Biochemist: A methionine sits on a glycine-rich loop of our target, a bacterial RNA 2',3'-cyclic phosphodiesterase.

The target sequence: MARIFIALTPKPELNKIISDLKNDQGKLLYKNAKVNWSRNNQHHITLNFIGSMEPEQKEEMFNDLNQRPPFKNLPIEISNLSYFPNENGQVLVANISLTPRLQTLFNEIEVTVAKIGFGMALKTFRPHITLARFKDKSRPFSELIELDDSISSTMDSLDIYESSFESGKTLHSLIKSYNFE

The starting minibinder: MKKVSKILKTIKLDDGKVKVEIEEYVSVSGKITYHLIVIVNGRLYFVGRYDTLEELEEVRDIIIKLYEAGSDDFEEELKELARKYGSVREDSNN

Predicted complex (target, then binder):
Amino acid sequence: MARIFIALTPKPELNKIISDLKNDQGKLLYKNAKVNWSRNNQHHITLNFIGSMEPEQKEEMFNDLNQRPPFKNLPIEISNLSYFPNENGQVLVANISLTPRLQTLFNEIEVTVAKIGFGMALKTFRPHITLARFKDKSRPFSELIELDDSISSTMDSLDIYESSFESGKTLHSLIKSYNFE
Amino acid sequence: MKKVSKILKTIKLDDGKVKVEIEEYVSVSGKITYHLIVIVNGRLYFVGRYDTLEELEEVRDIIIKLYEAGSDDFEEELKELARKYGSVREDSNN
Repeated sequence: MARIFIALTPKPELNKIISDLKNDQGKLLYKNAKVNWSRNNQHHITLNFIGSMEPEQKEEMFNDLNQRPPFKNLPIEISNLSYFPNENGQVLVANISLTPRLQTLFNEIEVTVAKIGFGMALKTFRPHITLARFKDKSRPFSELIELDDSISSTMDSLDIYESSFESGKTLHSLIKSYNFE
Repeated sequence: MKKVSKILKTIKLDDGKVKVEIEEYVSVSGKITYHLIVIVNGRLYFVGRYDTLEELEEVRDIIIKLYEAGSDDFEEELKELARKYGSVREDSNN
């Protein structure tokens, strides 16, 4: 079953940095851990996970987004890695600093999705990029990994993906993209 | 493609710290619905979708009365109204 989500996609240079960071962590801290690392071509910051959508609902969402004033180029910053949702979680993430501009974007998308019939998520926004998933507590004991220098980048578009599951693999297909200024 | 939505009115309370927006929405099939959006210190709440302005105005008046009554839990009450007149989705996985 295909699922729709709205996300920000790292630019190629940021994607390379994230990929290298995953390799380094795998060799240093997770060398012998049973780890399902995210695919390097699937890094993203999820803004809204919608789920199944009818074609008419997609068209309504696209029409609404087409009429929005464009956002300016969106800066983002990665400062640390941690487990998600907390120290007992089984997901390793790169945490994104929550800025007013990013919070505003999240909330506007939340309302856009609600207007077409999906309702509000009503969740605290914790922006992150998923790096790995663990099957058990075999992972190293580490709650937070501070980066020596934060990683700064910008996001150039709001992207809409379709996620499907085929032959044991999750696939992401970009179905629409809205450029920032 | 024609404009999908149009803000009909914005009611400002408490020097604009709280705003109540009434939006006319036109679906791709041409159906018109009315949307009630409440903004608290810049945070948006989609309170509900209505087939008529009269239904929306009833909820709008409830919201204004709740705010003017000085409720300590105004935003929690907005969430409850959103649940009553809309839906709240389950949390999604990344």

Structural biologist: Every structure and outcome here is computed, with no experimental confirmation.

Biochemist: Do K to R at position 3, A to L at 82 and N to D at 94 make this binder stickier?

Structural biologist: Yes, predicted stickier, so this variant becomes the parent for further edits. The larger L82 reaches target L122, plausibly adding hydrophobic packing. R3 gives up a glancing contact with target Q67, while D94 keeps the backbone hydrogen bond to target R133.

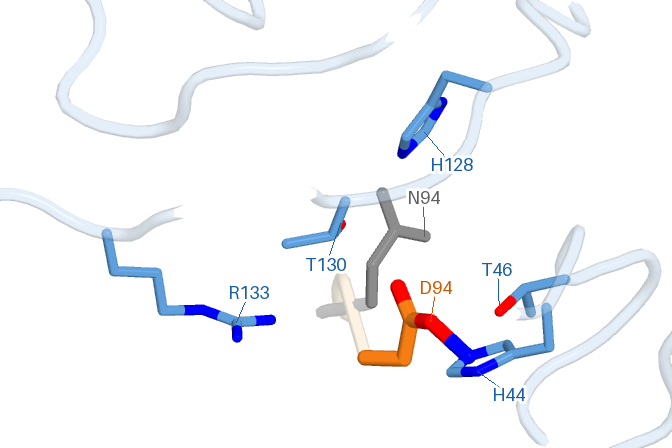
N to D at position 94 near target H128 and R133, with the old side chain gray, the new orange and target residues blue. Dashes in these pictures mark polar contacts in a single prediction; the discussion ignores those that don't recur across predictions.

Biochemist: Is the variant with E to L at position 23, V to K at 28, Y to F at 45 and D to G at 94 better, worse or the same?

Structural biologist: Predicted far worse, with no reliable placement. Losing E23's salt bridge to target K115, or V28's packing on target E59, E60 and N63, might contribute.

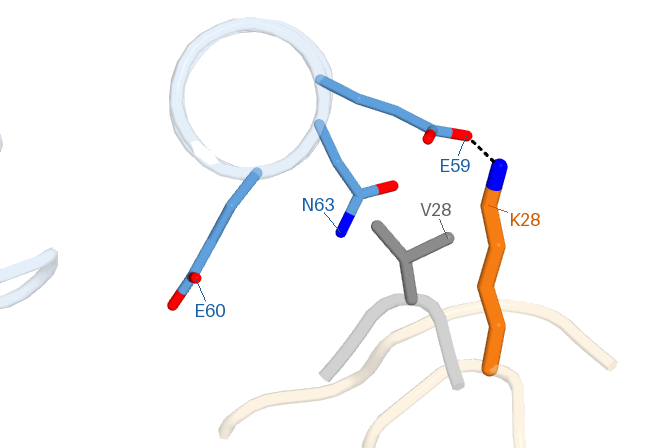
V to K at position 28, with target E59, E60 and N63.

Biochemist: Would K to N at position 9 and V to A at 47 hurt binding?

Structural biologist: No, they're predicted to help, and both carry forward. Position 9 stays off the interface. Unlike valine, A47 nestles against target G119 and M120, perhaps because a small side chain lets that loop approach. The binder shifts, and its E21 gains a salt bridge to target K115.

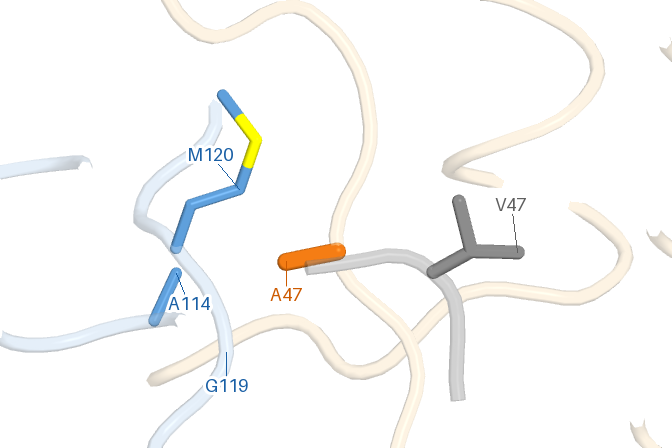
V to A at position 47, with target A114, G119 and M120, the old binder overlaid on the new pose.

Biochemist: After R to K at position 3, H to Y at 35, S to D at 92 and N to D at 93, how well does it bind?

Structural biologist: The prediction is much less well. K3 loses arginine's contacts with target E56 and E60, and Y35 loses histidine's hydrogen bond to the target K115 backbone. D92 stays on target F49, while D93 trades target F49 and R133 for a salt bridge to K123.

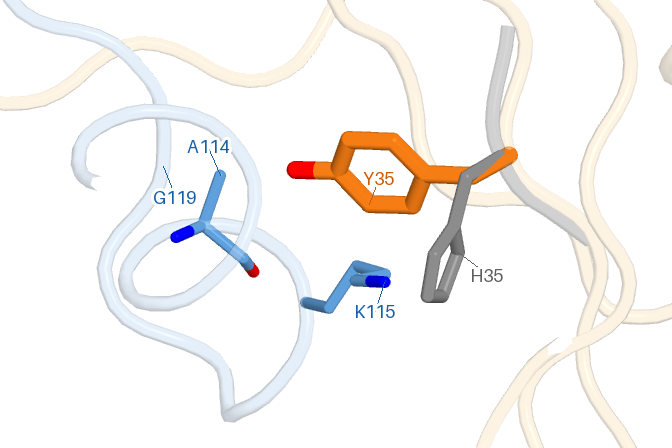
H to Y at position 35, with target A114, K115 and G119, the old binder overlaid on the new pose.

Biochemist: Do R to Y at position 3, G to H at 42, R to L at 49 and R to S at 89 make it stickier?

Structural biologist: No, far less sticky in the model. S89 lacks arginine's hydrogen bonds to target N48, F49 and F118, and L49 loses one to target G117. In the shifted pose, new bonds from Y3 to target D64 and H42 to target N107 apparently cannot compensate.

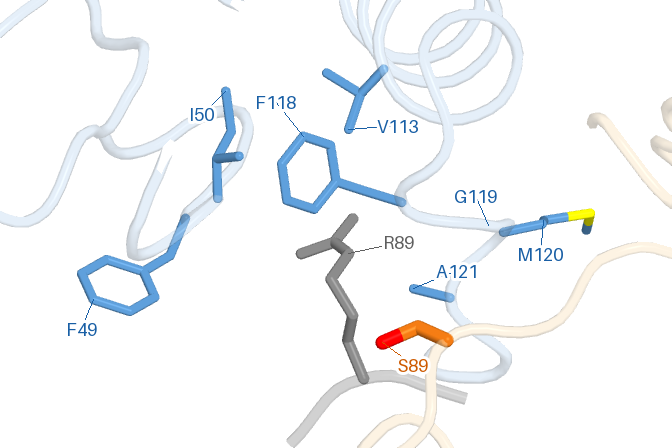
R to S at position 89, with target F49, F118 and M120.

Biochemist: How does the variant with I to F at position 37 and N to D at 93 compare?

Structural biologist: Predicted far worse. The bulkier F37 exchanges target A114 for V111, and D93 lets go of target F49 and R133. The binder moves, breaking E21's salt bridge. Either edit could be responsible.

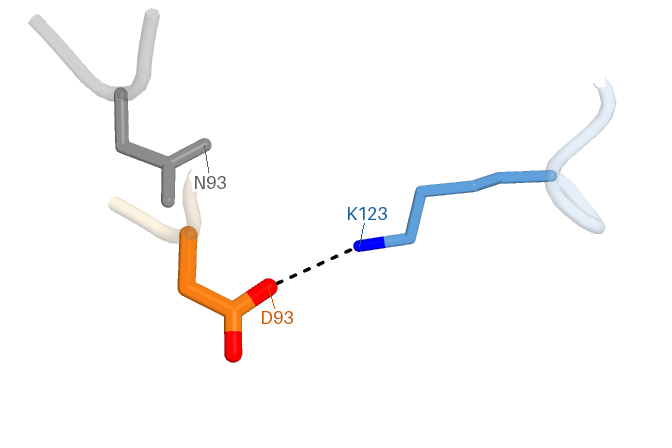
N to D at position 93, with target K123, the old binder overlaid on the new pose.

Biochemist: Would E to Q at position 23, I to V at 37, K to L at 79 and L to A at 82 hurt?

Structural biologist: No, they're expected to help, giving a new parent. Q23 rests against target K115, which glutamate only grazed, and V37 preserves packing on target A114 and K115. L79 and A82 merely brush target M120 and L122, so L82's packing there seems dispensable. These contacts don't clearly explain the gain.

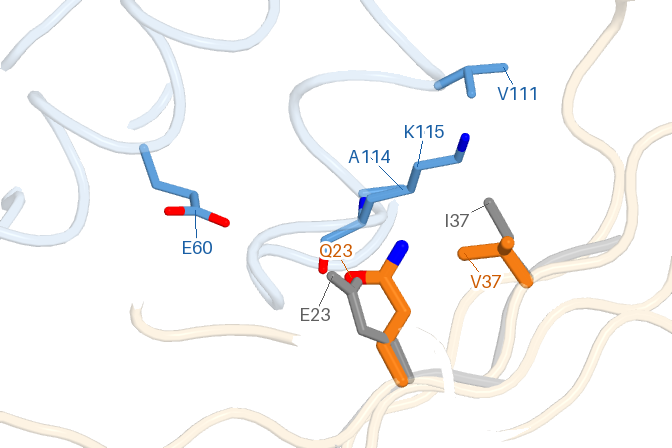
I to V at position 37 and E to Q at 23, with target A114 and K115.

Biochemist: After R to K at position 83, S to A at 92 and D to I at 94, how well does it bind?

Structural biologist: About as well, by prediction, so the parent stays. K83 and A92 keep their respective contacts with target L122 and F49. I94 leaves target R133 to pack against target F5 and F49, its backbone bonding to target H44 and T46, possibly an even trade.

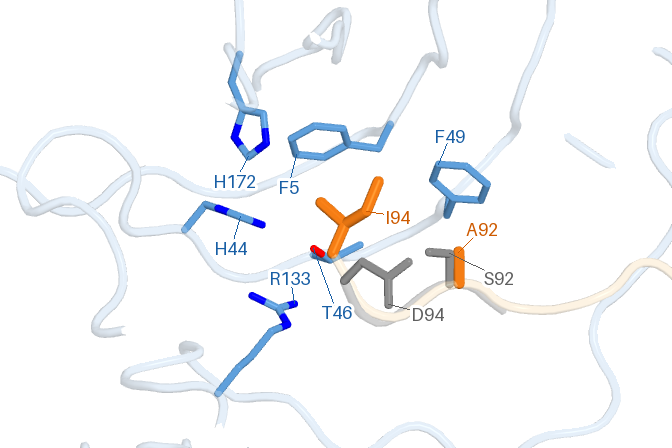
D to I at position 94 and S to A at 92, with target F5, F49 and R133.

Biochemist: Do E to W at position 21 and R to L at 43 make it stickier?

Structural biologist: No, predicted much less sticky. W21 lies against target K115 but cannot pair with its charge. L43 still touches target N107, making the lost salt bridge the likelier cause.

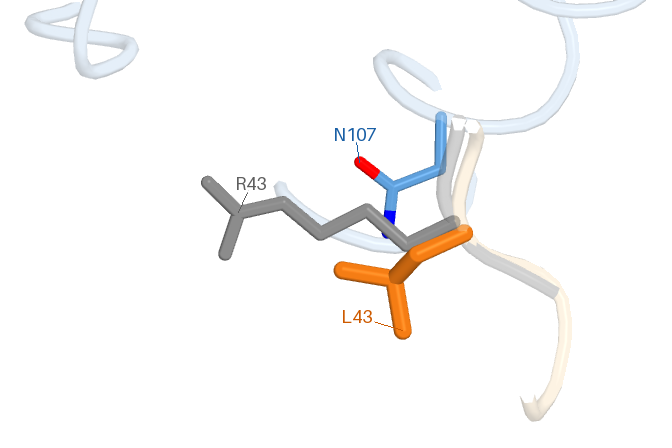
R to L at position 43, with target N107.

Biochemist: Is the variant with E to I at position 21, L to R at 44 and F to Y at 46 better, worse or the same?

Structural biologist: Far worse in the prediction, which yields no trustworthy arrangement. F46 hardly touched the target. Likelier problems are removing E21's charge and introducing one where L44 packed against target E110, A114 and M120.

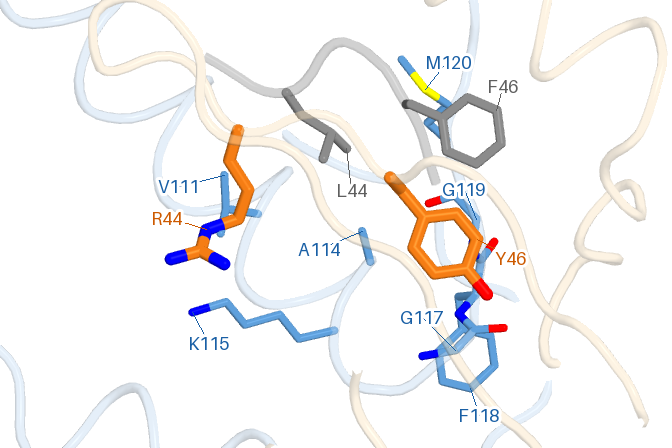
L to R at position 44 and F to Y at 46, with target A114 and M120, the variant overlaid on the parent's pose.

Biochemist: Would E to R at position 21 and G to S at 42 hurt?

Structural biologist: Yes, they're predicted to hurt. R21 puts a positive charge beside target K115, plausibly turning attraction into repulsion. S42, like glycine, only skims target N107 and V111.

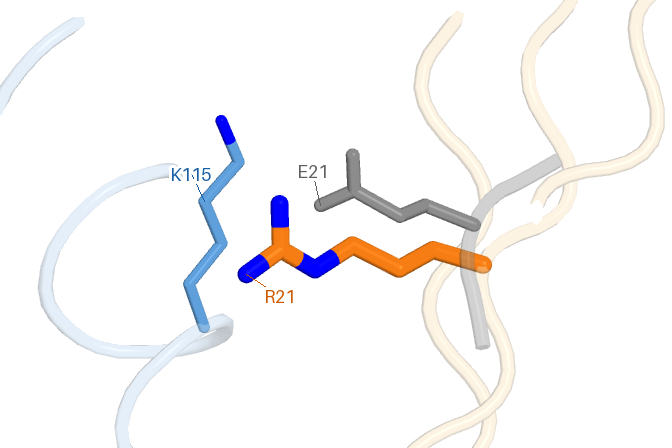
E to R at position 21, with target K115.

Biochemist: After E to R at position 21, I to S at 39 and L to Y at 44, how well does it bind?

Structural biologist: Much less well, as modelled, and its placement is uncertain. The previous variant also had R21 and suffered less, suggesting an added cost from disturbing I39 on target V111 or L44 on target A114 and M120.

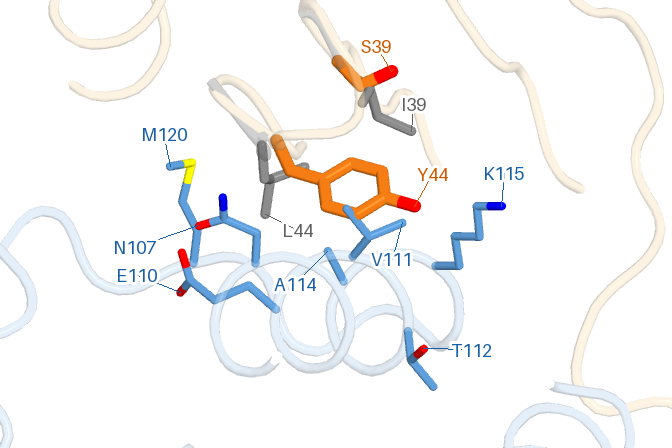
L to Y at position 44 and I to S at 39, with target V111, A114 and M120, the variant overlaid on the parent's pose.

Biochemist: Do M to Q at position 1, R to H at 43, A to W at 47 and D to Y at 91 make it stickier?

Structural biologist: No, predicted far less sticky. W47 spreads onto target V111, A114 and K115, but its bulk may displace the binder, which loses E21's salt bridge. Q1 leaves target E59 and N63, Y91 leaves target K123, and H43 moves from target N107 to Q103.

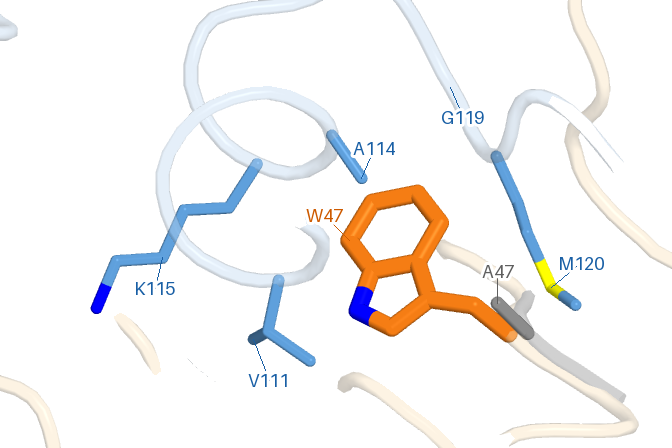
A to W at position 47, with target K115, G119 and M120, the old binder overlaid on the new pose.

Biochemist: How does the variant with M to A at position 1, Y to F at 45 and R to F at 89 compare?

Structural biologist: Predicted far worse. F89 keeps the backbone pairing with target M120 but loses arginine's hydrogen bonds to target N48, F49 and F118. That seems the main cost, since A1 still contacts target E59 and N63, and position 45 remains peripheral.

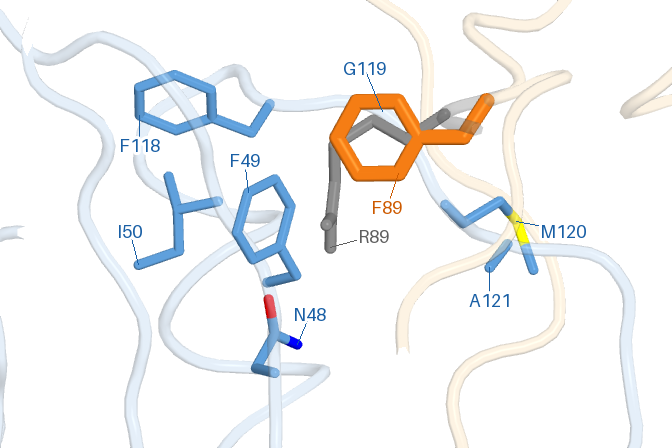
R to F at position 89, with target N48, F49, F118 and M120.

Biochemist: Would R to K at position 3, V to I at 28, H to F at 35 and R to Q at 43 hurt?

Structural biologist: Yes, they're predicted to hurt badly. K3 loses the salt bridges to target E60 and D64, and F35 cannot reproduce histidine's hydrogen bonds to the target backbone. The binder shifts, I28 slides from target E56 toward E60, and Q43 loosens from target N107.

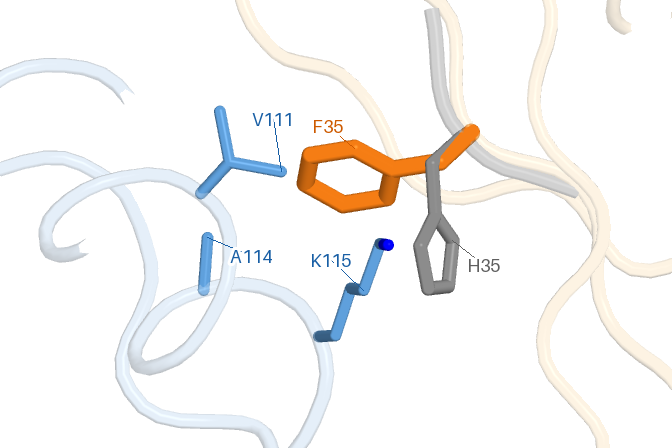
H to F at position 35, with target V111, A114 and K115, the old binder overlaid on the new pose.

Biochemist: Which design comes out best?

Structural biologist: The one carrying R3, N9, Q23, V37, A47, L79 and D94, with position 82 back to alanine. It is predicted to bind far better than the start, with a confidently modelled interface.

Its sequence: MKRVSKILNTIKLDDGKVKVEIQEYVSVSGKITYHLVVIVNGRLYFAGRYDTLEELEEVRDIIIKLYEAGSDDFEEELLELARKYGSVREDSND

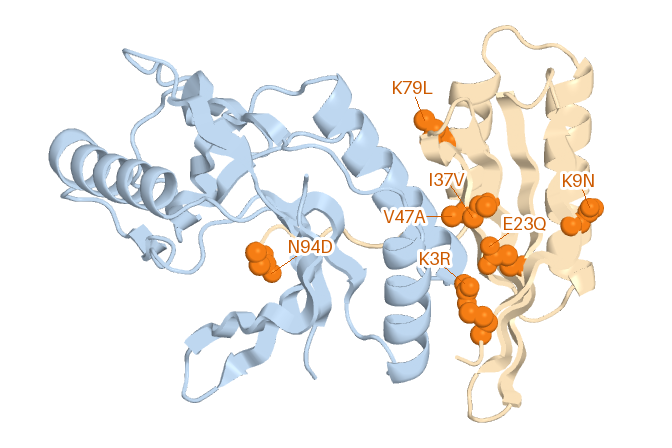
The final complex, target pale blue and binder pale orange, with side chains that differ from the start as orange spheres.

Biochemist: What does this target want from a binder?

Structural biologist: Because edits come in groups, individual roles are inferred. The predictions favor an acid at binder position 21 facing target K115, histidine at 35 bonding to the target backbone at K115 and G117, and arginine at 89 reaching target N48, F49 and F118. Arginine at 3 suits target E60 and D64.

They also favor aliphatic side chains at binder positions 37, 39 and 44 over target V111, A114 and M120, and a small one at 47 against the glycine-rich loop. Binder positions 83, 92 and 94 look more tolerant. They disfavor losing the acid at 21 or the arginine at 89, placing aspartate at 93, and putting large aromatics at 35, 37, 44 or 47.